# Recognizing the Strands of a MORN Repeat Protein

A tyrosine stood out at this site, set on a strand and able to offer both a ring for packing and a hydroxyl for hydrogen bonding. It belonged to the target, a MORN repeat variant from Salegentibacter, possibly one domain of a larger protein.

Target sequence: MKPRHFFISLLLLFLFNNPIYAQVIREKNKYGEEIYFVEGNVLKQKNKHGDALFYRDNNKIKLKDKYGESLYYLDGSTVKLKNKYGNRLYEFDGYHIRYRDKYGPKIWVLDGKVLKRKDKYGEPVYYFEGIPDRWVLVALLDLT

Starting minibinder, 75 residues: MASLEEYVRALLSGRSPIAAEELREAAESQPARELATVRLSDGTEVYIYASPSKKIKFYAADGSMITLRAEELRQ

The binder met that tyrosine, Y99, and the surrounding surface with four strands and their loops. A script chose the edits, always applying them to the current lead, the best design so far. All structures were computed, and every effect came from comparing modelled interfaces, not from measurement.

## 1. Q30->M/A32->D/P52->S

In the binder's loops, Q30 had no lasting contact, A32 rested on target L81, and P52 lay against target L71, Y72 and L81. The mutant was predicted to bind less avidly than the current lead. It could not be placed reliably; polar side chains may have suited this hydrophobic patch poorly.

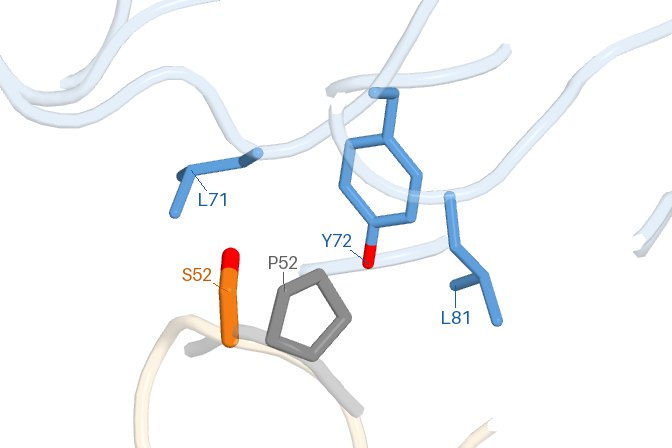
P52->S overlaid on the earlier pose beside target L71, Y72 and L81, with the old side chain gray, the new orange and target residues blue. The close-ups each come from a single predicted structure, whose polar contacts are dashed; the text counts only contacts that most of the models share.

## 2. Y47->I/K57->V

Binder Y47, on strand 2, covered target Y99 and P105, while K57, on strand 3, hydrogen-bonded to the backbone of target L141 and T144. Together the edits reduced predicted binding. The pose was uncertain, but the branched replacements offered neither a broad ring nor a side-chain donor.

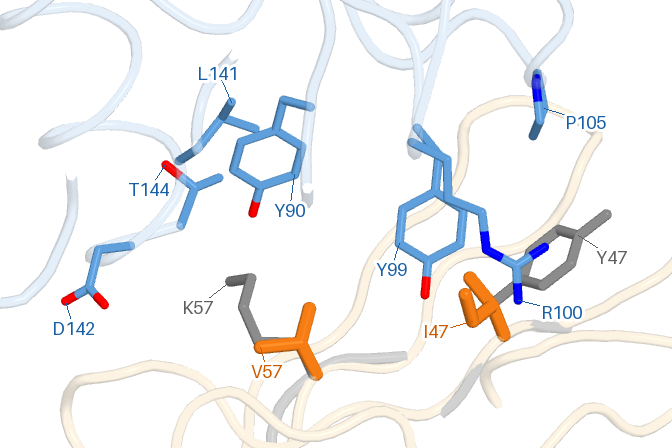
Y47->I/K57->V overlaid on the earlier pose, near target Y99, P105, L141 and T144.

## 3. E34->N/P52->S

Binder E34, on strand 1, hydrogen-bonded to target Y99 and formed a salt bridge with R100; P52 occupied the hydrophobic patch. This sequence was predicted to bind more loosely. No dependable pose emerged, though serine at 52, shared with mutant 1, was a plausible liability.

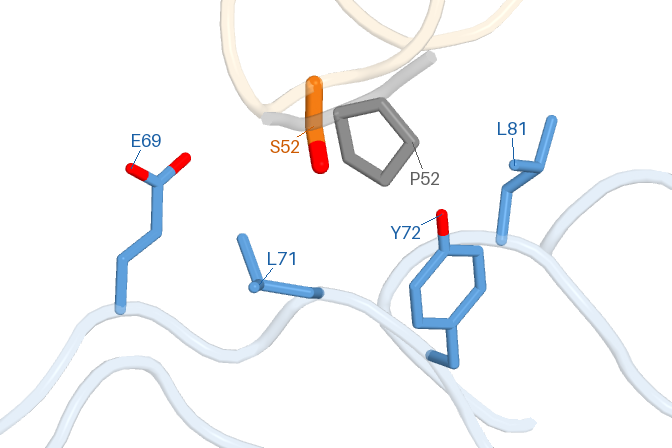
P52->S overlaid on the earlier pose, near target L71, Y72 and L81.

## 4. E34->S/K57->R

These edits replaced the binder's partner for target R100 and its donor to the backbone of target L141 and T144. Modelled binding was worse than that of the current lead, with no settled pose. Arginine kept the charge, so its bulkier tip or the shortening at 34 may have been responsible.

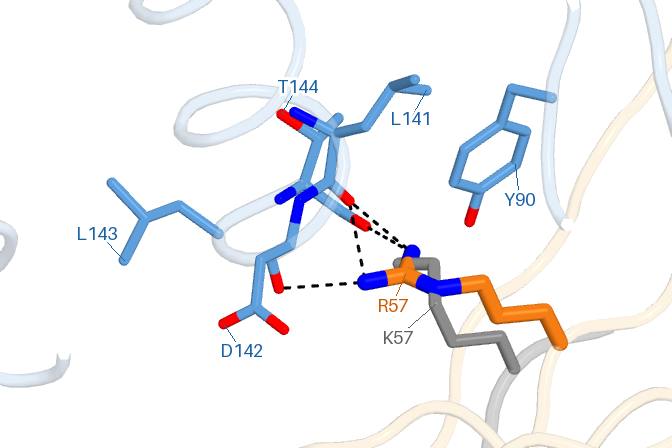
K57->R near target L141, D142 and T144.

## 5. E34->R/Y49->M

Binder E34 paired with target R100, and Y49, on strand 2, leaned on target L89. The mutant was computed to bind less strongly. Its contacts could not be established, but arginine at 34 would probably have repelled R100.

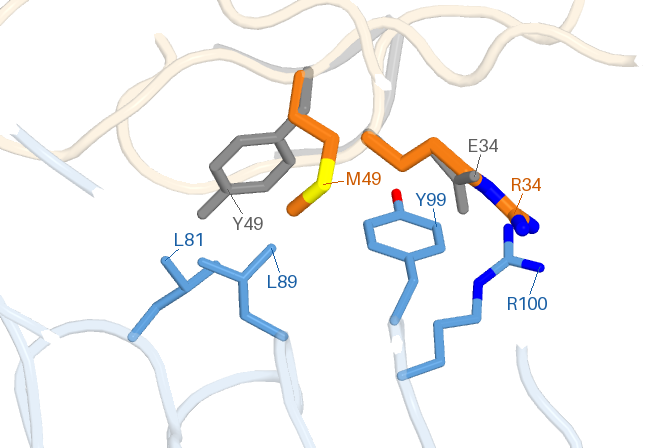
E34->R/Y49->M overlaid on the earlier pose, near target L89, Y99 and R100.

## 6. P52->A/K55->E/A61->P

Binder P52 sat on the hydrophobic patch, K55 on strand 3 bonded to both the backbone and carboxylate of target D142, and loop residue A61 grazed target P105 and K118. For predicted binding, this was a large step backward. The pose was unresolved; facing D142 with another acid was one likely cost.

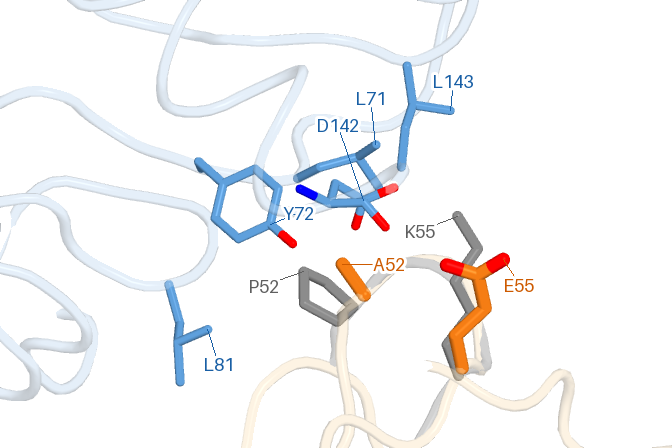
P52->A/K55->E overlaid on the earlier pose, near target L71, Y72, L81 and D142.

## 7. Y47->R/Y49->F/D62->Y

The two binder tyrosines covered target Y99, P105 and L89, while loop residue D62 only brushed target K118. The mutant was expected to bind less avidly and had no trustworthy pose. As in mutant 2, losing the ring at 47 may have mattered, and arginine also brought positive charge near target R100.

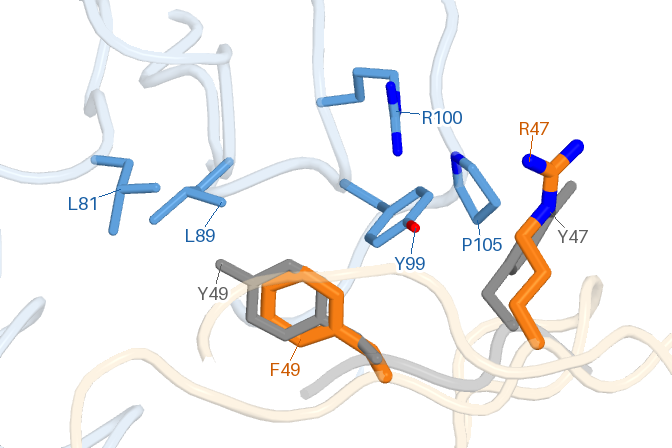
Y47->R/Y49->F near target L89, Y99, R100 and P105.

## 8. P52->K/Y59->D/M65->L

Besides P52 on the hydrophobic patch, this mutant changed binder Y59 on strand 3, which hydrogen-bonded to target Y90 and nestled among Y90, Y99 and I107. M65, on strand 4, touched target W108, L141 and T144. The edits sharply reduced predicted binding. No pose was convincing, and two charges introduced against largely nonpolar surfaces offered a possible explanation.

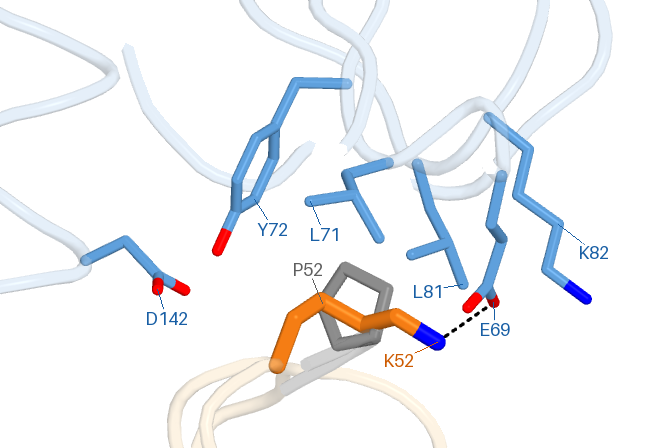
P52->K near target L71, Y72 and L81.

## 9. E34->R/Y49->S

Binder E34 engaged target Y99 and R100, and Y49 contacted target L89. The sequence was computed to bind more loosely, with its placement unclear. The result echoed mutant 5 and again suggested charge repulsion, although both mutants also lacked a ring at 49.

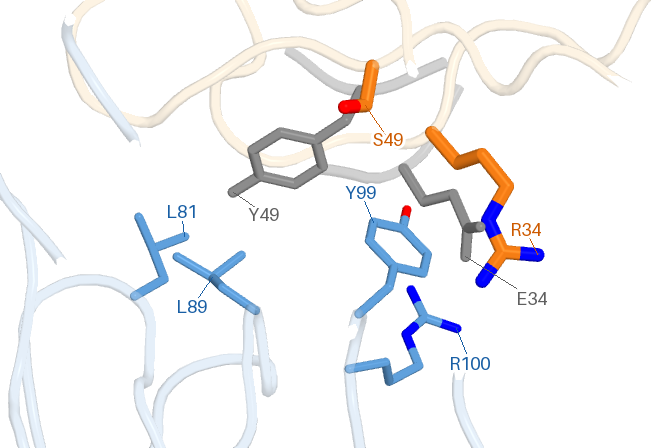
E34->R/Y49->S near target L89, Y99 and R100.

## 10. K57->F/Y59->A

On binder strand 3, K57 bonded to the backbone of target L141 and T144, and Y59 fitted among target Y90, Y99 and I107. Predicted binding was far worse than that of the current lead. Without a reliable pose the causes could not be separated, but both mutants lacking Y59 suffered heavily, suggesting that it was an anchor.

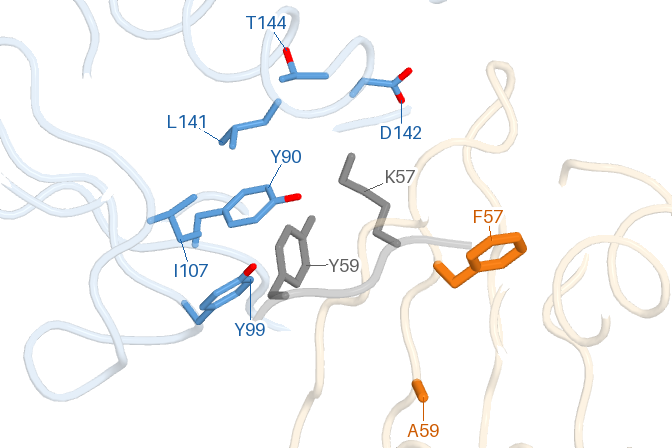
K57->F/Y59->A near target Y90, Y99, I107, L141 and T144.

## 11. Y49->L/K55->P/M65->Q

Binder Y49 touched target L89, K55 held target D142, and M65 lay against target W108, L141 and T144. The mutant was predicted to bind much less strongly, and its pose was indeterminate. Proline at 55 would have removed the charged donor and might have distorted the strand.

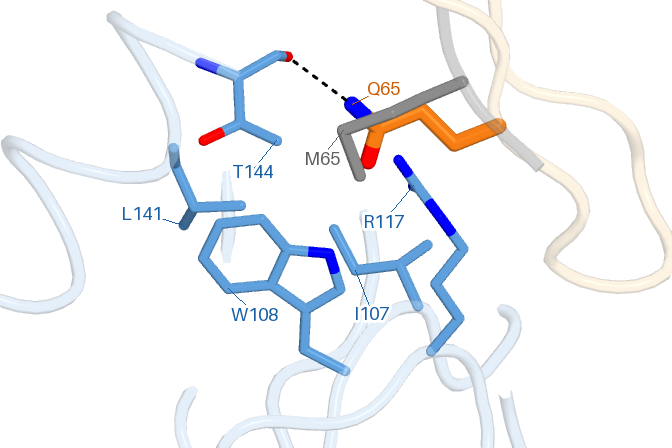
M65->Q near target I107, W108, R117, L141 and T144.

## 12. E34->N/Y49->H

The edits replaced binder E34, partner of target Y99 and R100, and Y49, neighbor of target L89. In predicted binding, this was neither a gain nor a loss, and the starting design remained the current lead.

N34 kept the hydrogen bond to target Y99 and rested against R100, while H49 both bonded to and lay against Y99. Binder A32 gained contacts with target N87 and L89. The salt bridge thus appeared dispensable when other contacts compensated.

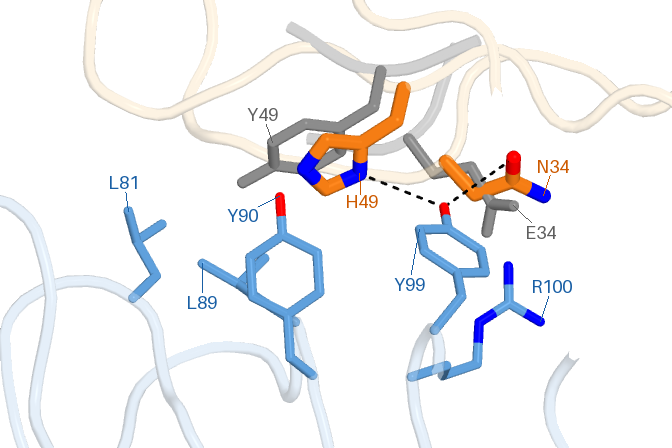
E34->N/Y49->H near target L89, Y99 and R100.

## 13. Q30->E/S64->D/M65->Q

Binder Q30 had no persistent partner; on strand 4, S64 skimmed target R117 and M65 contacted target W108, L141 and T144. The mutant was expected to bind more avidly and became the current lead.

Q65 lay against target I107 and hydrogen-bonded to its backbone and to R117, while E30 and D64 made no stable contacts. Binder K55 exchanged its salt bridge with target D142 for a bond to the L143 backbone. Glutamine's amide, both donor and acceptor, plausibly helped, although it had not rescued mutant 11 and the new acids may have favored this basic surface.

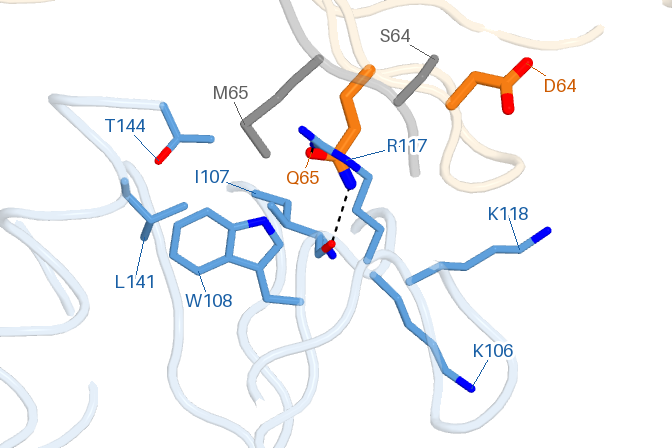
S64->D/M65->Q near target I107, R117 and K118.

## 14. Y47->W/P52->A

Binder Y47 covered target Y99 and P105, and P52 met target L71, Y72 and L81. The pair boosted predicted binding and was carried forward.

W47 kept the same partners with a broader ring. A52 touched target L71 and made a backbone hydrogen bond to D142, perhaps using the amide hydrogen that proline lacks. Alanine was therefore probably not the main problem in mutant 6. Binder E30 and P31 gained contacts with target K82, E69 and L71, while binder E34, Y49 and Q65 each lost one, so neither edit could take sole credit.

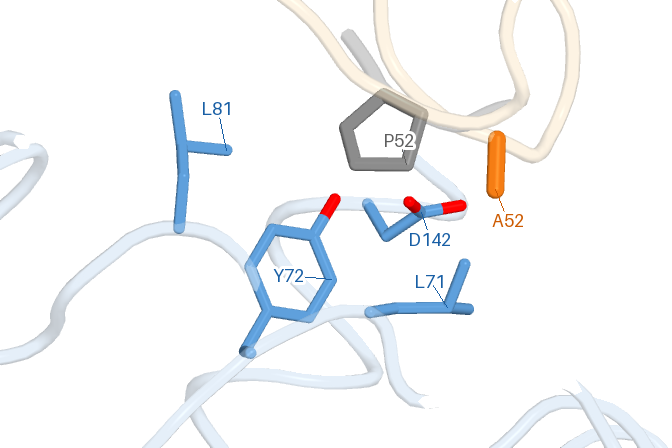
P52->A near target L71, Y72, L81 and D142.

## 15. Y7->F/A32->P

Binder Y7, in helix 1, had no regular target contact, and A32 now rested on target Y72. The sequence was predicted to bind more tightly and became the current lead.

F7 stayed out of contact, whereas P32 spread across target L71, Y72, L81 and K82. Its nonpolar ring probably filled the patch and stiffened the loop, though it was not tested alone. Binder E30 traded its salt bridge with target K82 for a backbone bond, and P31 lost its contacts. Binder S53 gained a bond to the target D142 backbone, and D64 paired with target K118.

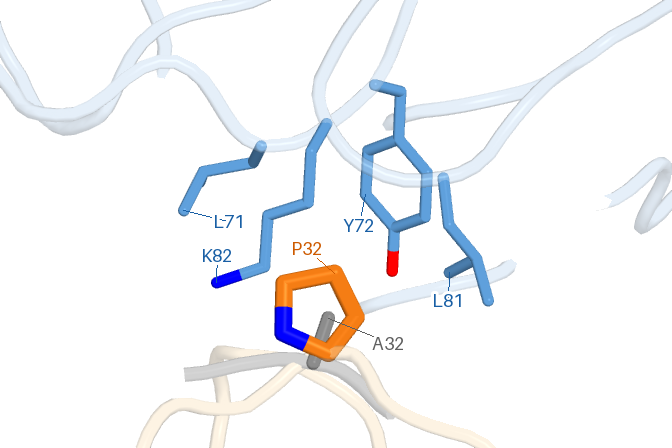
A32->P near target L71, Y72, L81 and K82.

## 16. I18->V/Y49->R/A61->S

Binder loop residue I18 had no sustained contact, Y49 lay on target L89 and now hydrogen-bonded to Y72, and A61 grazed target P105. Modelled binding was worse than that of the current lead, which was kept.

V18 and S61 added no contacts. R49 touched and hydrogen-bonded to target L89 and Y99, but gave up Y72. Binder T67 gained a bond to the target T144 backbone, while E30 lost its bond to target K82 and S53 its packing against target D142. Arginine's new bonds may not have repaid the loss of the ring.

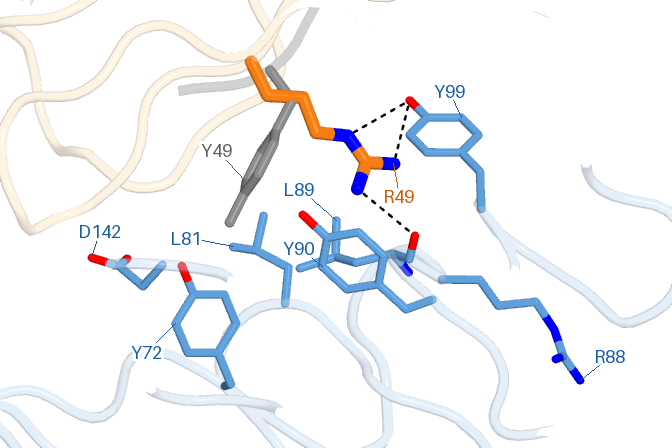
Y49->R near target Y72, L89 and Y99.

## 17. S29->A/A61->S

In the binder's loops, S29 had no consistent partner and A61 only brushed target P105. The mutant was computed to bind about as strongly as the current lead and was not adopted. Neither position changed its contacts, although the salt bridge between binder D64 and target K118 disappeared. This tolerance suggested that A61->S had contributed little to the decline in mutant 16.

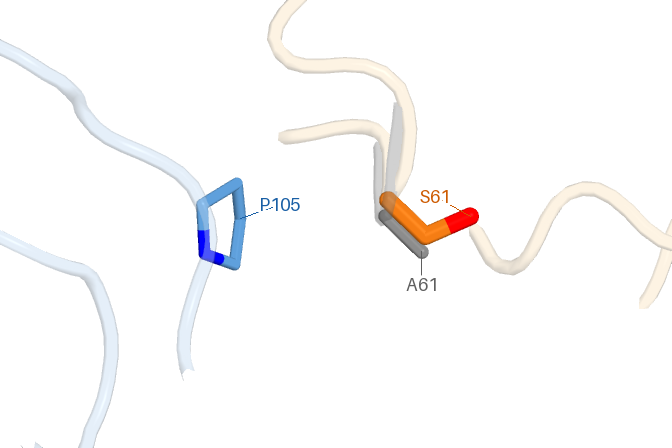
A61->S near target P105.

## What the target favors

Mutant 15 was the best design, carrying Y7->F/Q30->E/A32->P/Y47->W/P52->A/S64->D/M65->Q. It was predicted to bind far better than the start, through a confidently modelled interface.

Final sequence: MASLEEFVRALLSGRSPIAAEELREAAESEPPRELATVRLSDGTEVWIYASASKKIKFYAADGDQITLRAEELRQ

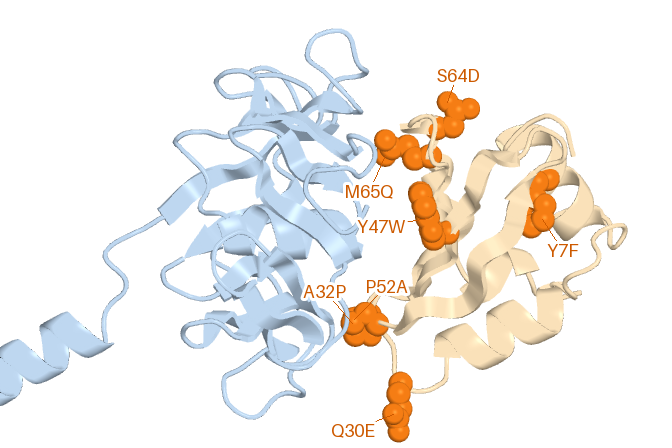
The final complex, with the target pale blue, the binder pale orange and side chains differing from the start as orange spheres.

The predictions favored aromatic rings against the target's strands: binder W47 over Y99 and P105, Y59 among Y90, Y99 and I107, and Y49 between Y72 and L89. The patch of target L71, Y72 and L81 suited compact nonpolar residues, binder P32 and A52.

Polar contacts completed the site. Binder S51, the A52 backbone and S53 surrounded target D142, while K55 and K57 bonded to the backbone of target L141, L143 and T144. Binder Q65 linked the target I107 backbone and R117, and E34 faced target R100, where asparagine was tolerated alongside H49.

Because edits always came in groups, the cautions remained inferences. The predictions disfavored polar or charged side chains on the hydrophobic patch, positive charge facing target R100, replacing either lysine at binder 55 and 57, and removing the rings at binder 47, 49 and especially 59.